An antibody Fv against a PASTA domain protein: reading the interface one substitution at a time

The target is a PASTA domain-containing protein from Lacticaseibacillus, and the chain shown may be one domain of it. PASTA domains are small extracellular modules, best known from bacterial penicillin-binding proteins and serine/threonine kinases.

Target sequence: MPLVPDLRARPLAEAQLQLKTLGLVGRPIKVTAAVRYANRQPQTVLSMTPPPGQQAKTAAVVKLFYLDAKTLAASQRQAEVLAKKPTATPAHPDLAQKLPAKRHRPQLSEPVKPRELFKS

The binder is an antibody Fv, a VH paired with a VL, and each chain is numbered sequentially from its first residue.

Starting binder: VH: QVQLQQPGTDLVKPGASVKLSCKASGYTFTLLDIHWVKQRPGQGLEWIGNIDPAPDEINQNEKFKNKATLTVDKSSSTAYMHLSSLTSEDSAVYYCAIELRGLDYWGQGTTLTVSS VL: DIVMTQSQKFMSTSVGDRVSVTCKASQNINNGLAWYQQKPGQSPKALIYSASKRFSGVPDRFTGSGSGTDFTLTISDVQSEDLTEYFCEQQNAISYTFGGGTKLEIK

In silico complex, binder last:
């Protein structure tokens, strides 16, 4: 069984091709804006699920998290806001906005977004 | 008032290991990456690596992959860098810094002296 | 690794002058360039991000310019507190890398 290669920071298209040559399926998943993405490059792999080095079955899906130019611009705007008010609650973290104090709300969510895991 | 607190000095013997700390305050610790930078006396700045506190994702300068190990303790908002097999080449000021738009906020640095 | 070169280690200037510090990247880094100021015995202070944007509290006399491979930090109307060391840094690719530094000295 092939090991999942480390494709982080690689161009998304190249990462998908490399996975295909290993008999794996690279599934791109666009992240939502976050301050941690303000210095990243669009159309590159931000994070992966499963992580690099794990064994995978033939035809296993590897999620490739990335951002586009619009999400980058939104992330940069959030970083500018935070720089002015560093103690402020993040304007649009998935978790902060999705954490209405209802203890019985199931956590939801979109499948893992390792680098975009908004704090809660 | 984003702050990064580092101990001012540490004195260690060759061959030993040390764990340098960087305590963060004034922002939500898990939002932003923490970077480590080395500066030898009279020399420039050298990037060691960074750690994303959630989910503990690390990038490192290849030069330091067998020298430095980066960790965080989210409960105390503290980042750590473990340096192993110390030699005189490791005597330097070590800074931690927070990345937002660049390396926006820096600690005061820990001066590490490796001396027999 | 992307090599960042500050070709002048030392530059002499006078208070009130205009001085330009240069930084060259070994490959295209778009606008992923920051400038830092470091006074003796102190940690670096962030001046410029994204090649041309000033951090909060940085005086207007500091101007960043350039893109691609050639970058410049210009200090107009140099003040005595500006006579210290400046580093560029690329943030376009991992590993991040710094220039070797440029020390501004009084003429």
């Amino acid at each position: 069984m092939p090991l999942v290669p480390d494709l982080r920071a690689r161009p998304l298209a190249e990462a998908q091709l490399q996975l295909k040559t290993l008999g794996l399926v690279g599934r791109p998943i666009k992240v939502t804006a976050a301050v941690r993405y303000a210095n990243r490059q669009p159309q590159t792999v931000l994070s992966m699920t499963p992580p690099p080095g794990q064994q995978a079955k033939t035809a296993a899906v590897v999620k490739l998290f990335y951002l586009d130019a619009k999400t980058l611009a939104a992330s940069q705007r959030q970083a500018e806001v935070l720089a002015k008010k560093p103690t402020a609650t993040p304007a649009h973290p998935d978790l902060a906005q999705k954490l209405p104090a209802k203890r019985h709300r199931p956590q939801l969510s979109e499948p893992v977004k390792p680098r975009e895991l908004f704090k809660s | 008032q984003v702050q990064l607190q580092q101990p001012g000095t540490d004195l260690v013997k060759p061959g030993a290991s040390v764990k340098l700390s960087c305590k963060a305050s004034g922002y939500t610790f898990t939002l932003l990456d923490i970077h480590w930078v080395k500066q030898r006396p009279g020399q420039g700045l050298e990037w060691i690596g960074n750690i994303d506190p959630a989910p503990d994702e690390i990038n490192q300068n290849e030069k330091f992959k067998n020298k430095a190990t980066l960790t965080v303790d989210k409960s105390s908002s503290t980042a750590y860098m473990h340096l192993s097999s110390l030699t005189s080449e490791d005597s330097a000021v070590y800074y931690c810094a927070i990345e937002l738009r660049g390396l926006d906020y820096w600690g005061q640095g820990t001066t590490l002296t490796v001396s027999s | 690794d992307i090599v960042m070169t500050q070709s002048q280690k030392f530059m002499s200037t006078s208070v009130g002058d205009r001085v330009s510090v240069t930084c060259k990247a070994s490959q295209n880094i778009n606008n992923g360039l920051a400038w830092y100021q470091q006074k003796p015995g102190q940690s670096p202070k962030a001046l410029i991000y994204s090649a041309s944007k000033r951090f909060s509290g940085v005086p207007d006399r500091f101007t960043g310019s350039g893109s691609g491979t050639d970058f410049t930090l210009t200090i107009s109307d140099v003040q005595s507190e500006d006579l210290t060391e400046y580093f560029c840094e690329q943030q376009n690719a991992i590993s991040y890398t710094f220039g070797g530094g440029t020390k501004l000295e009084i003429k």

Every structure and every effect described here is computed; nothing has been measured at the bench, and whether any of these designs binds is unknown.

The site on the target mixes two kinds of surface. One is a greasy helical patch made by V35, A79, L82 and A83. Around it lie charged and polar residues: R8, R36, N39, R40, Q41 and E80. In the starting model, VH covers most of this. L32 and L100 sit on the greasy patch, D33 and E99 form salt bridges with R40, D52 pairs with R36, E57 with R8, and R101 with E80. VL adds Y49, which hydrogen-bonds to E80, and N92, which hydrogen-bonds to Q41. This starting design is our first reference.

The first mutant carries two substitutions in VH: G to S at position 26, in CDR-H1, and R to H at position 101, in CDR-H3. G26 only grazes P86 and T87 of the target. R101 does much more, with a salt bridge to E80, packing against A83 and a backbone hydrogen bond to N39. Predicted binding is far weaker, and the reference stays. The model gives no reliable placement for the new side chains, so their contacts cannot be read. A likely reason is that histidine, shorter and often uncharged, is a poor substitute for arginine opposite E80, though the serine may share the blame.

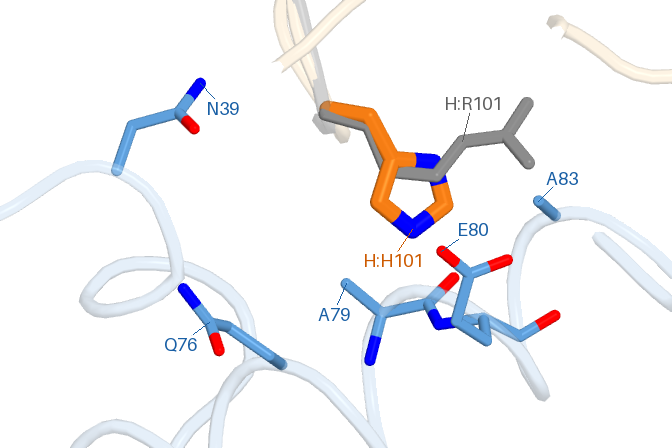
VH R101H, with the old side chain gray and the new one orange, laid onto the reference pose beside target residues N39, E80 and A83 in blue. Each close-up shows one of several predicted models, with close polar atoms joined by dashes; the text goes by what most predictions agree on, which may be fewer bonds.

The next mutant also has two VH substitutions: E to Q at position 57, in CDR-H2, and G to S at position 102, in CDR-H3. E57 packs on the target's R8 and forms a salt bridge with it, while G102 lightly touches N39. The pair is predicted to diminish binding, and the reference is unchanged. Again the new contacts are not resolved. Glutamine has no charge to offer R8, which probably contributes, but the two changes are not separated.

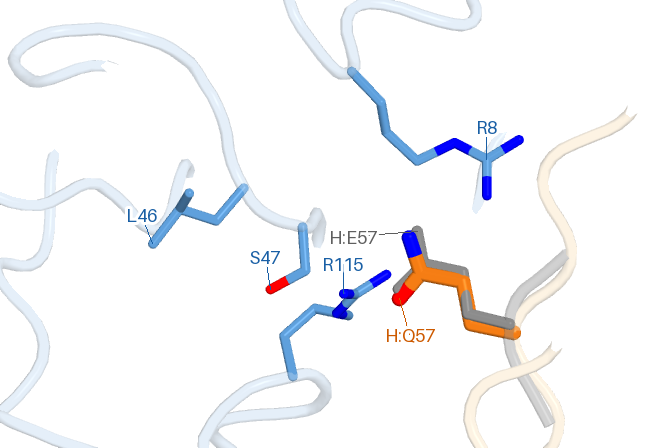
VH E57Q laid onto the reference pose, with target residues R8, L46, S47 and R115.

Now a single substitution in VL: G to N at position 32, in CDR-L1. The glycine makes no lasting contact with the target. With asparagine, predicted affinity increases, and this mutant becomes the reference. The pose shifts somewhat, and N32 now hydrogen-bonds to Q41. The inference is simple: a polar side chain supplies a partner for a polar target residue where glycine had none.

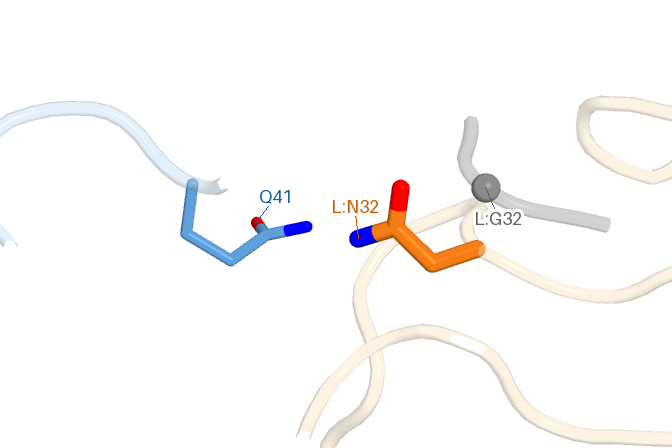
VL G32N, with target residue Q41.

The next mutant combines T to Y at position 30 of VH, in CDR-H1, with N to D at position 32 of VL. In the reference, T30 has no stable contact, and N32 holds its hydrogen bond to Q41. Together the changes are predicted to destabilize the complex severely, so neither is kept. No trustworthy interface emerges for either new residue. One brings bulk and the other a negative charge, and the contacts do not tell us which matters more.

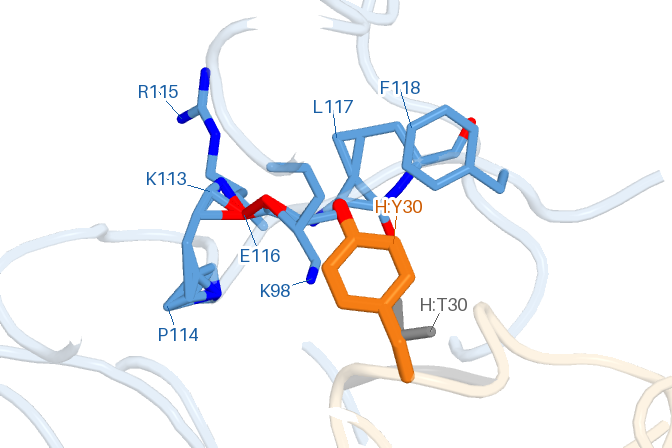
VH T30Y laid onto the reference pose, with target residues K98, K113, R115 and E116 among those drawn.

Another pair follows: Y to L at position 27 of VH, in CDR-H1, and N to A at position 92 of VL, in CDR-L3. Both old residues make only glancing contact, Y27 with P86 and N92 with Q41. Even so, predicted binding is much weaker, and the reference stands. The new residues cannot be placed with confidence. Both substitutions remove polar groups, which may be part of the cause, but such light contacts do not explain so large a drop.

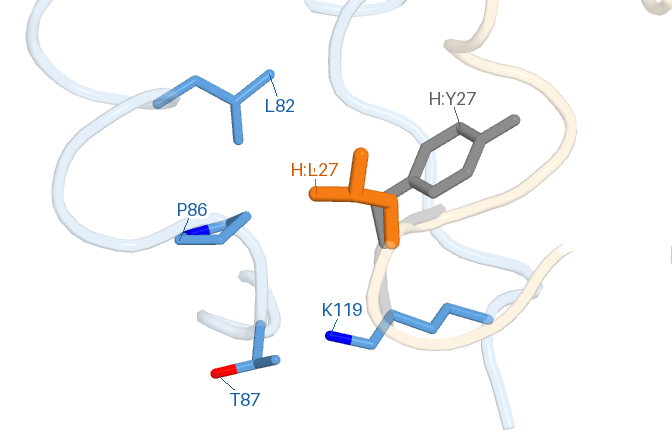
VH Y27L laid onto the reference pose, with target residues L82, P86, T87 and K119.

Next come G to Y at position 102 of VH and N to Y at position 32 of VL. G102 brushes N39; N32 hydrogen-bonds to Q41. This mutant shows a large predicted loss of affinity and is set aside. The modelled contacts are too uncertain to interpret. Two large aromatic rings replace two small residues, so crowding is a reasonable suspicion, without saying at which position.

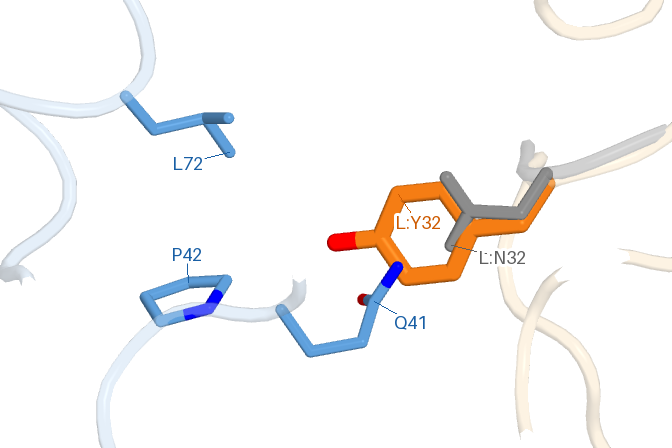
VL N32Y laid onto the reference pose, with target residues Q41, P42 and L72.

A single VH substitution comes next: L to E at position 31, in CDR-H1. The leucine lies lightly against V35, R36 and R115 of the target. Glutamate here is predicted to diminish binding strongly, and the reference keeps its leucine. The new side chain has no dependable position in the model. The result is instructive, because the nearby arginines might seem to invite a negative charge. Perhaps the loss of a greasy side chain beside V35 costs more, but the contacts do not settle it.

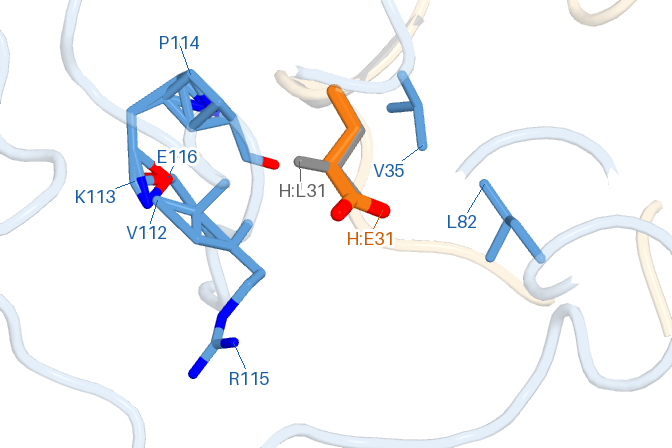
VH L31E laid onto the reference pose, with target residues V35, L82, R115 and E116 among those drawn.

Two VH substitutions are then made together: Y to R at position 27 and L to I at position 100, in CDR-H3. Y27 just reaches P86, whereas L100 packs firmly on A79, L82 and A83. The complex is predicted to be greatly destabilized, and the reference does not move. No clear binding arrangement is returned. Isoleucine is as greasy as leucine and differs mainly in shape, while arginine brings a new charge at position 27; the pair cannot be untangled from this result.

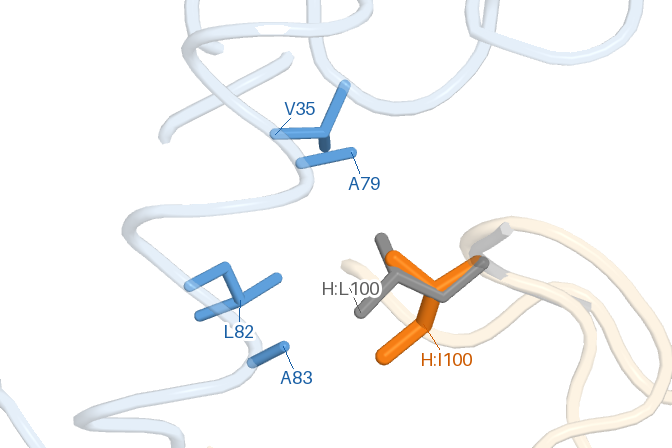
VH L100I laid onto the reference pose, with target residues V35, A79, L82 and A83.

The following mutant has A to L at position 54 of VH, in CDR-H2, and N to R at position 92 of VL. A54 slightly touches R36, and N92 slightly touches Q41. Predicted binding is stronger, and both substitutions enter the reference. The pose shifts. L54 still makes only light contact with R36, but R92 now hydrogen-bonds to Q41 and packs on it. The longer, polar arginine plausibly helps by reaching Q41 better, although the leucine's share is unknown.

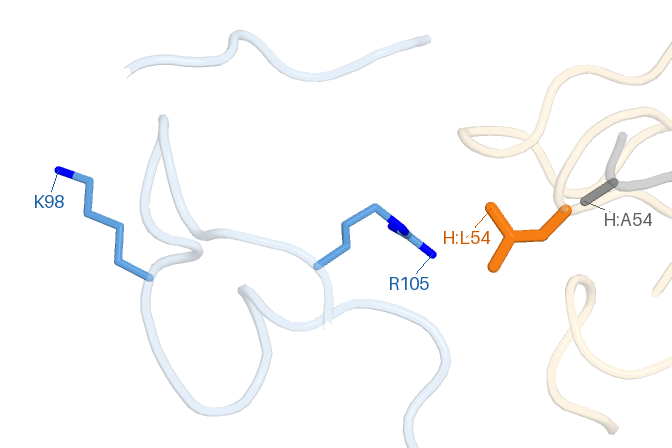
VH A54L, with target residues K98 and R105.

Position 92 of VL changes again, R to V, alongside G to D at position 102 of VH. R92 has its hydrogen bond and packing on Q41, and G102 its slight touch on N39. Predicted affinity decreases sharply, and the reference retains R92 and G102. The binder settles into a different pose. V92 packs on A9 and Q41 and makes a backbone-to-backbone hydrogen bond with Q41, while D102 still only skims N39. Valine cannot hydrogen-bond through its side chain, which may matter, but a local set of contacts this good does not account for the size of the loss.

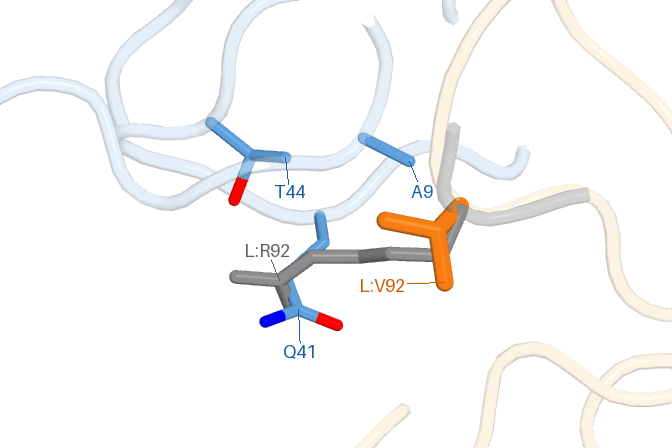
VL R92V, with the old binder laid onto the new pose, beside target residues A9, Q41 and T44.

Next, two neighbours in CDR-H3 of VH change: R to L at position 101 and G to V at position 102. R101 pairs with E80 and packs on A83; G102 barely meets N39. The substitutions are predicted to weaken binding greatly, so the reference holds. The new contacts are not defined. Leucine cannot form a salt bridge with E80, a likely part of the cost, with valine's effect unseparated.

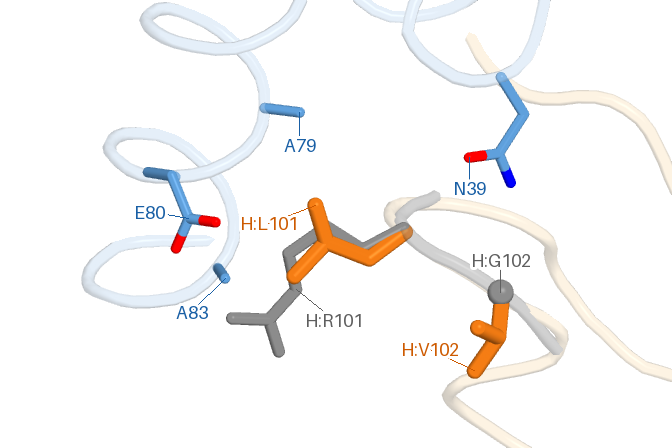
VH R101L and G102V laid onto the reference pose, with target residues N39, A79, E80 and A83.

A lone substitution in VL follows: N to R at position 32. The asparagine hydrogen-bonds to Q41. With arginine, predicted binding is weaker, and N32 remains in the reference. The pose shifts, and R32 hydrogen-bonds to N39 and packs on it instead, while L54 of VH gains packing on K98. So contacts are exchanged and even added, yet the prediction falls; the contacts alone do not say why.

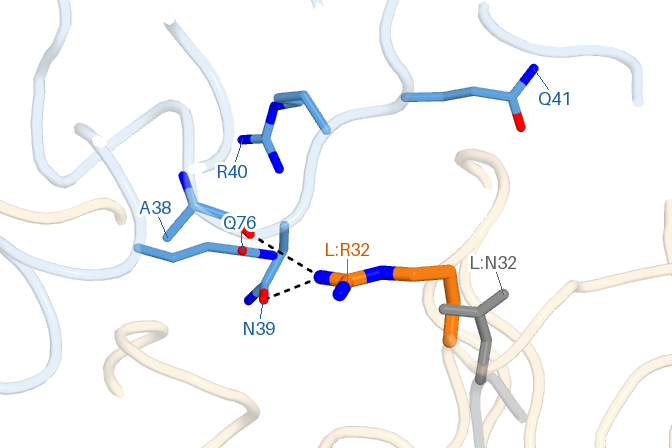
VL N32R, with target residues A38, N39, R40, Q41 and Q76.

The next mutant pairs G to T at position 102 of VH with Y to T at position 49 of VL, a framework position. G102 has its faint contact with N39; Y49 hydrogen-bonds to E80 and packs on it. This mutant is predicted to bind less well and is not adopted. In a shifted pose, T49 has no stable partner, and T102 touches N39 as lightly as before. R101 of VH packs on E80, but this does not rescue the prediction. Threonine is much smaller than tyrosine, so the loss of Y49's contact with E80 is a plausible factor.

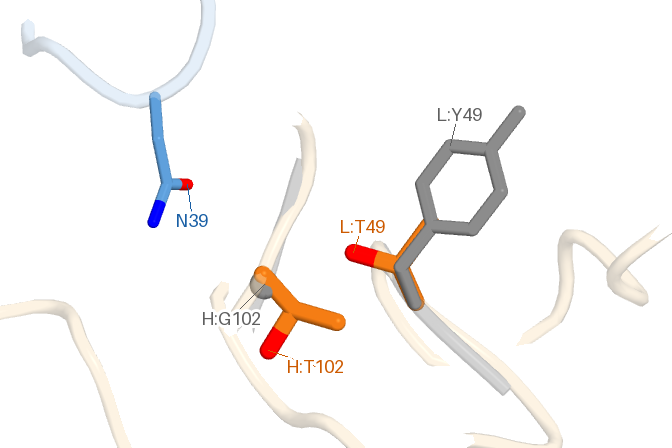
VL Y49T and VH G102T, with the old binder laid onto the new pose, beside target residue N39.

Now D to Y at position 33 of VH, in CDR-H1, is combined with Y to W at position 96 of VL, in CDR-L3. D33 forms salt bridges with R36 and R40, and Y96 lightly touches N39 and R40. Together they are predicted to boost binding, and both join the reference. The pose is different: Y33 packs on R40, and W96 packs on N39. Losing a salt bridge might look costly, but an aromatic ring can also pack well against arginine, which may compensate here. Neither substitution can claim the gain alone.

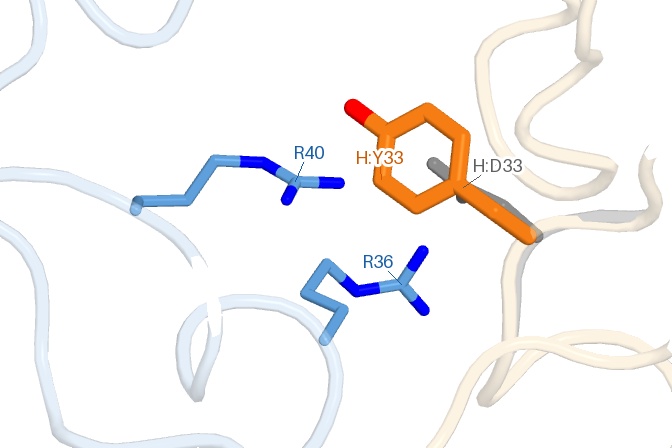
VH D33Y, with the old binder laid onto the new pose, beside target residues R36 and R40.

Three substitutions come together in the next mutant: D to G at position 56 and L to I at position 100 of VH, and N to Q at position 32 of VL. D56 has no stable contact with the target. L100 packs on A79, L82 and A83 and makes a backbone hydrogen bond to N39, and N32 hydrogen-bonds to Q41. Predicted affinity increases, and all three are carried forward. After a shift in pose, G56 still touches nothing steadily, I100 keeps its backbone hydrogen bond and its packing on A79 and L82, and Q32 keeps the bond to Q41. The key contacts are largely preserved, which fits a tolerated change, but they do not show where the improvement comes from.

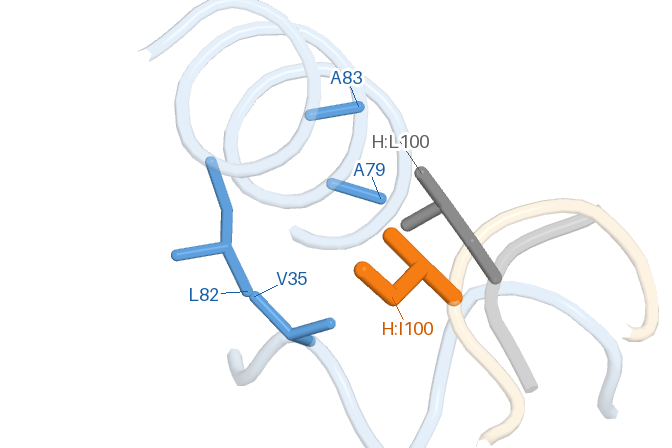
VH L100I, with target residues V35, A79, L82 and A83.

That mutant is the best overall, with a large predicted improvement over the starting design. It differs from the start by D33Y, A54L, D56G and L100I in VH, and by G32Q, N92R and Y96W in VL.

Final binder: VH: QVQLQQPGTDLVKPGASVKLSCKASGYTFTLLYIHWVKQRPGQGLEWIGNIDPLPGEINQNEKFKNKATLTVDKSSSTAYMHLSSLTSEDSAVYYCAIEIRGLDYWGQGTTLTVSS VL: DIVMTQSQKFMSTSVGDRVSVTCKASQNINNQLAWYQQKPGQSPKALIYSASKRFSGVPDRFTGSGSGTDFTLTISDVQSEDLTEYFCEQQRAISWTFGGGTKLEIK

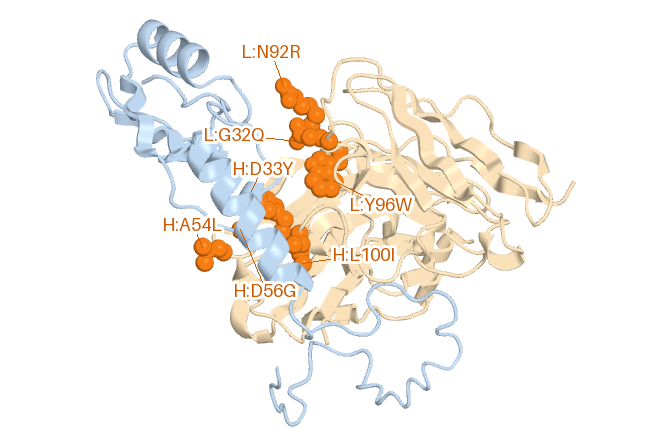
The whole final complex, target pale blue and binder pale orange, with the side chains that differ from the start shown as orange spheres.

What, then, do the predictions favor against this target? On the greasy patch of A79 and L82, they favor a branched aliphatic side chain at VH position 100, and L32 packs there too, on V35 and L82. Isoleucine at 100 appears in both a losing and a winning combination, so its own effect stays open. At VH position 101, keep arginine opposite E80: histidine and leucine both come with large losses, though always beside another change. Keep E57 facing R8, with the same caution, and D52 facing R36. At position 33, tyrosine packing on R36 and R40 is a workable alternative to aspartate's salt bridges.

On the VL side, Q41 favors a neutral, polar side chain at position 32. Asparagine does well alone and glutamine within a winning group, whereas arginine alone does worse, and aspartate and tyrosine fail in company. At position 92, arginine is the favored partner for Q41, and Y49 is worth keeping near E80.

As for what to avoid, glutamate at VH position 31 is the clearest case, since it was tested alone. Replacing Y27 or G102 of VH is also risky: every mutant that does so is predicted to be weaker, but never with that change in isolation. The broader lesson is that complementary charge helps only in the right place, and that a new contact in a model does not guarantee a better predicted binder.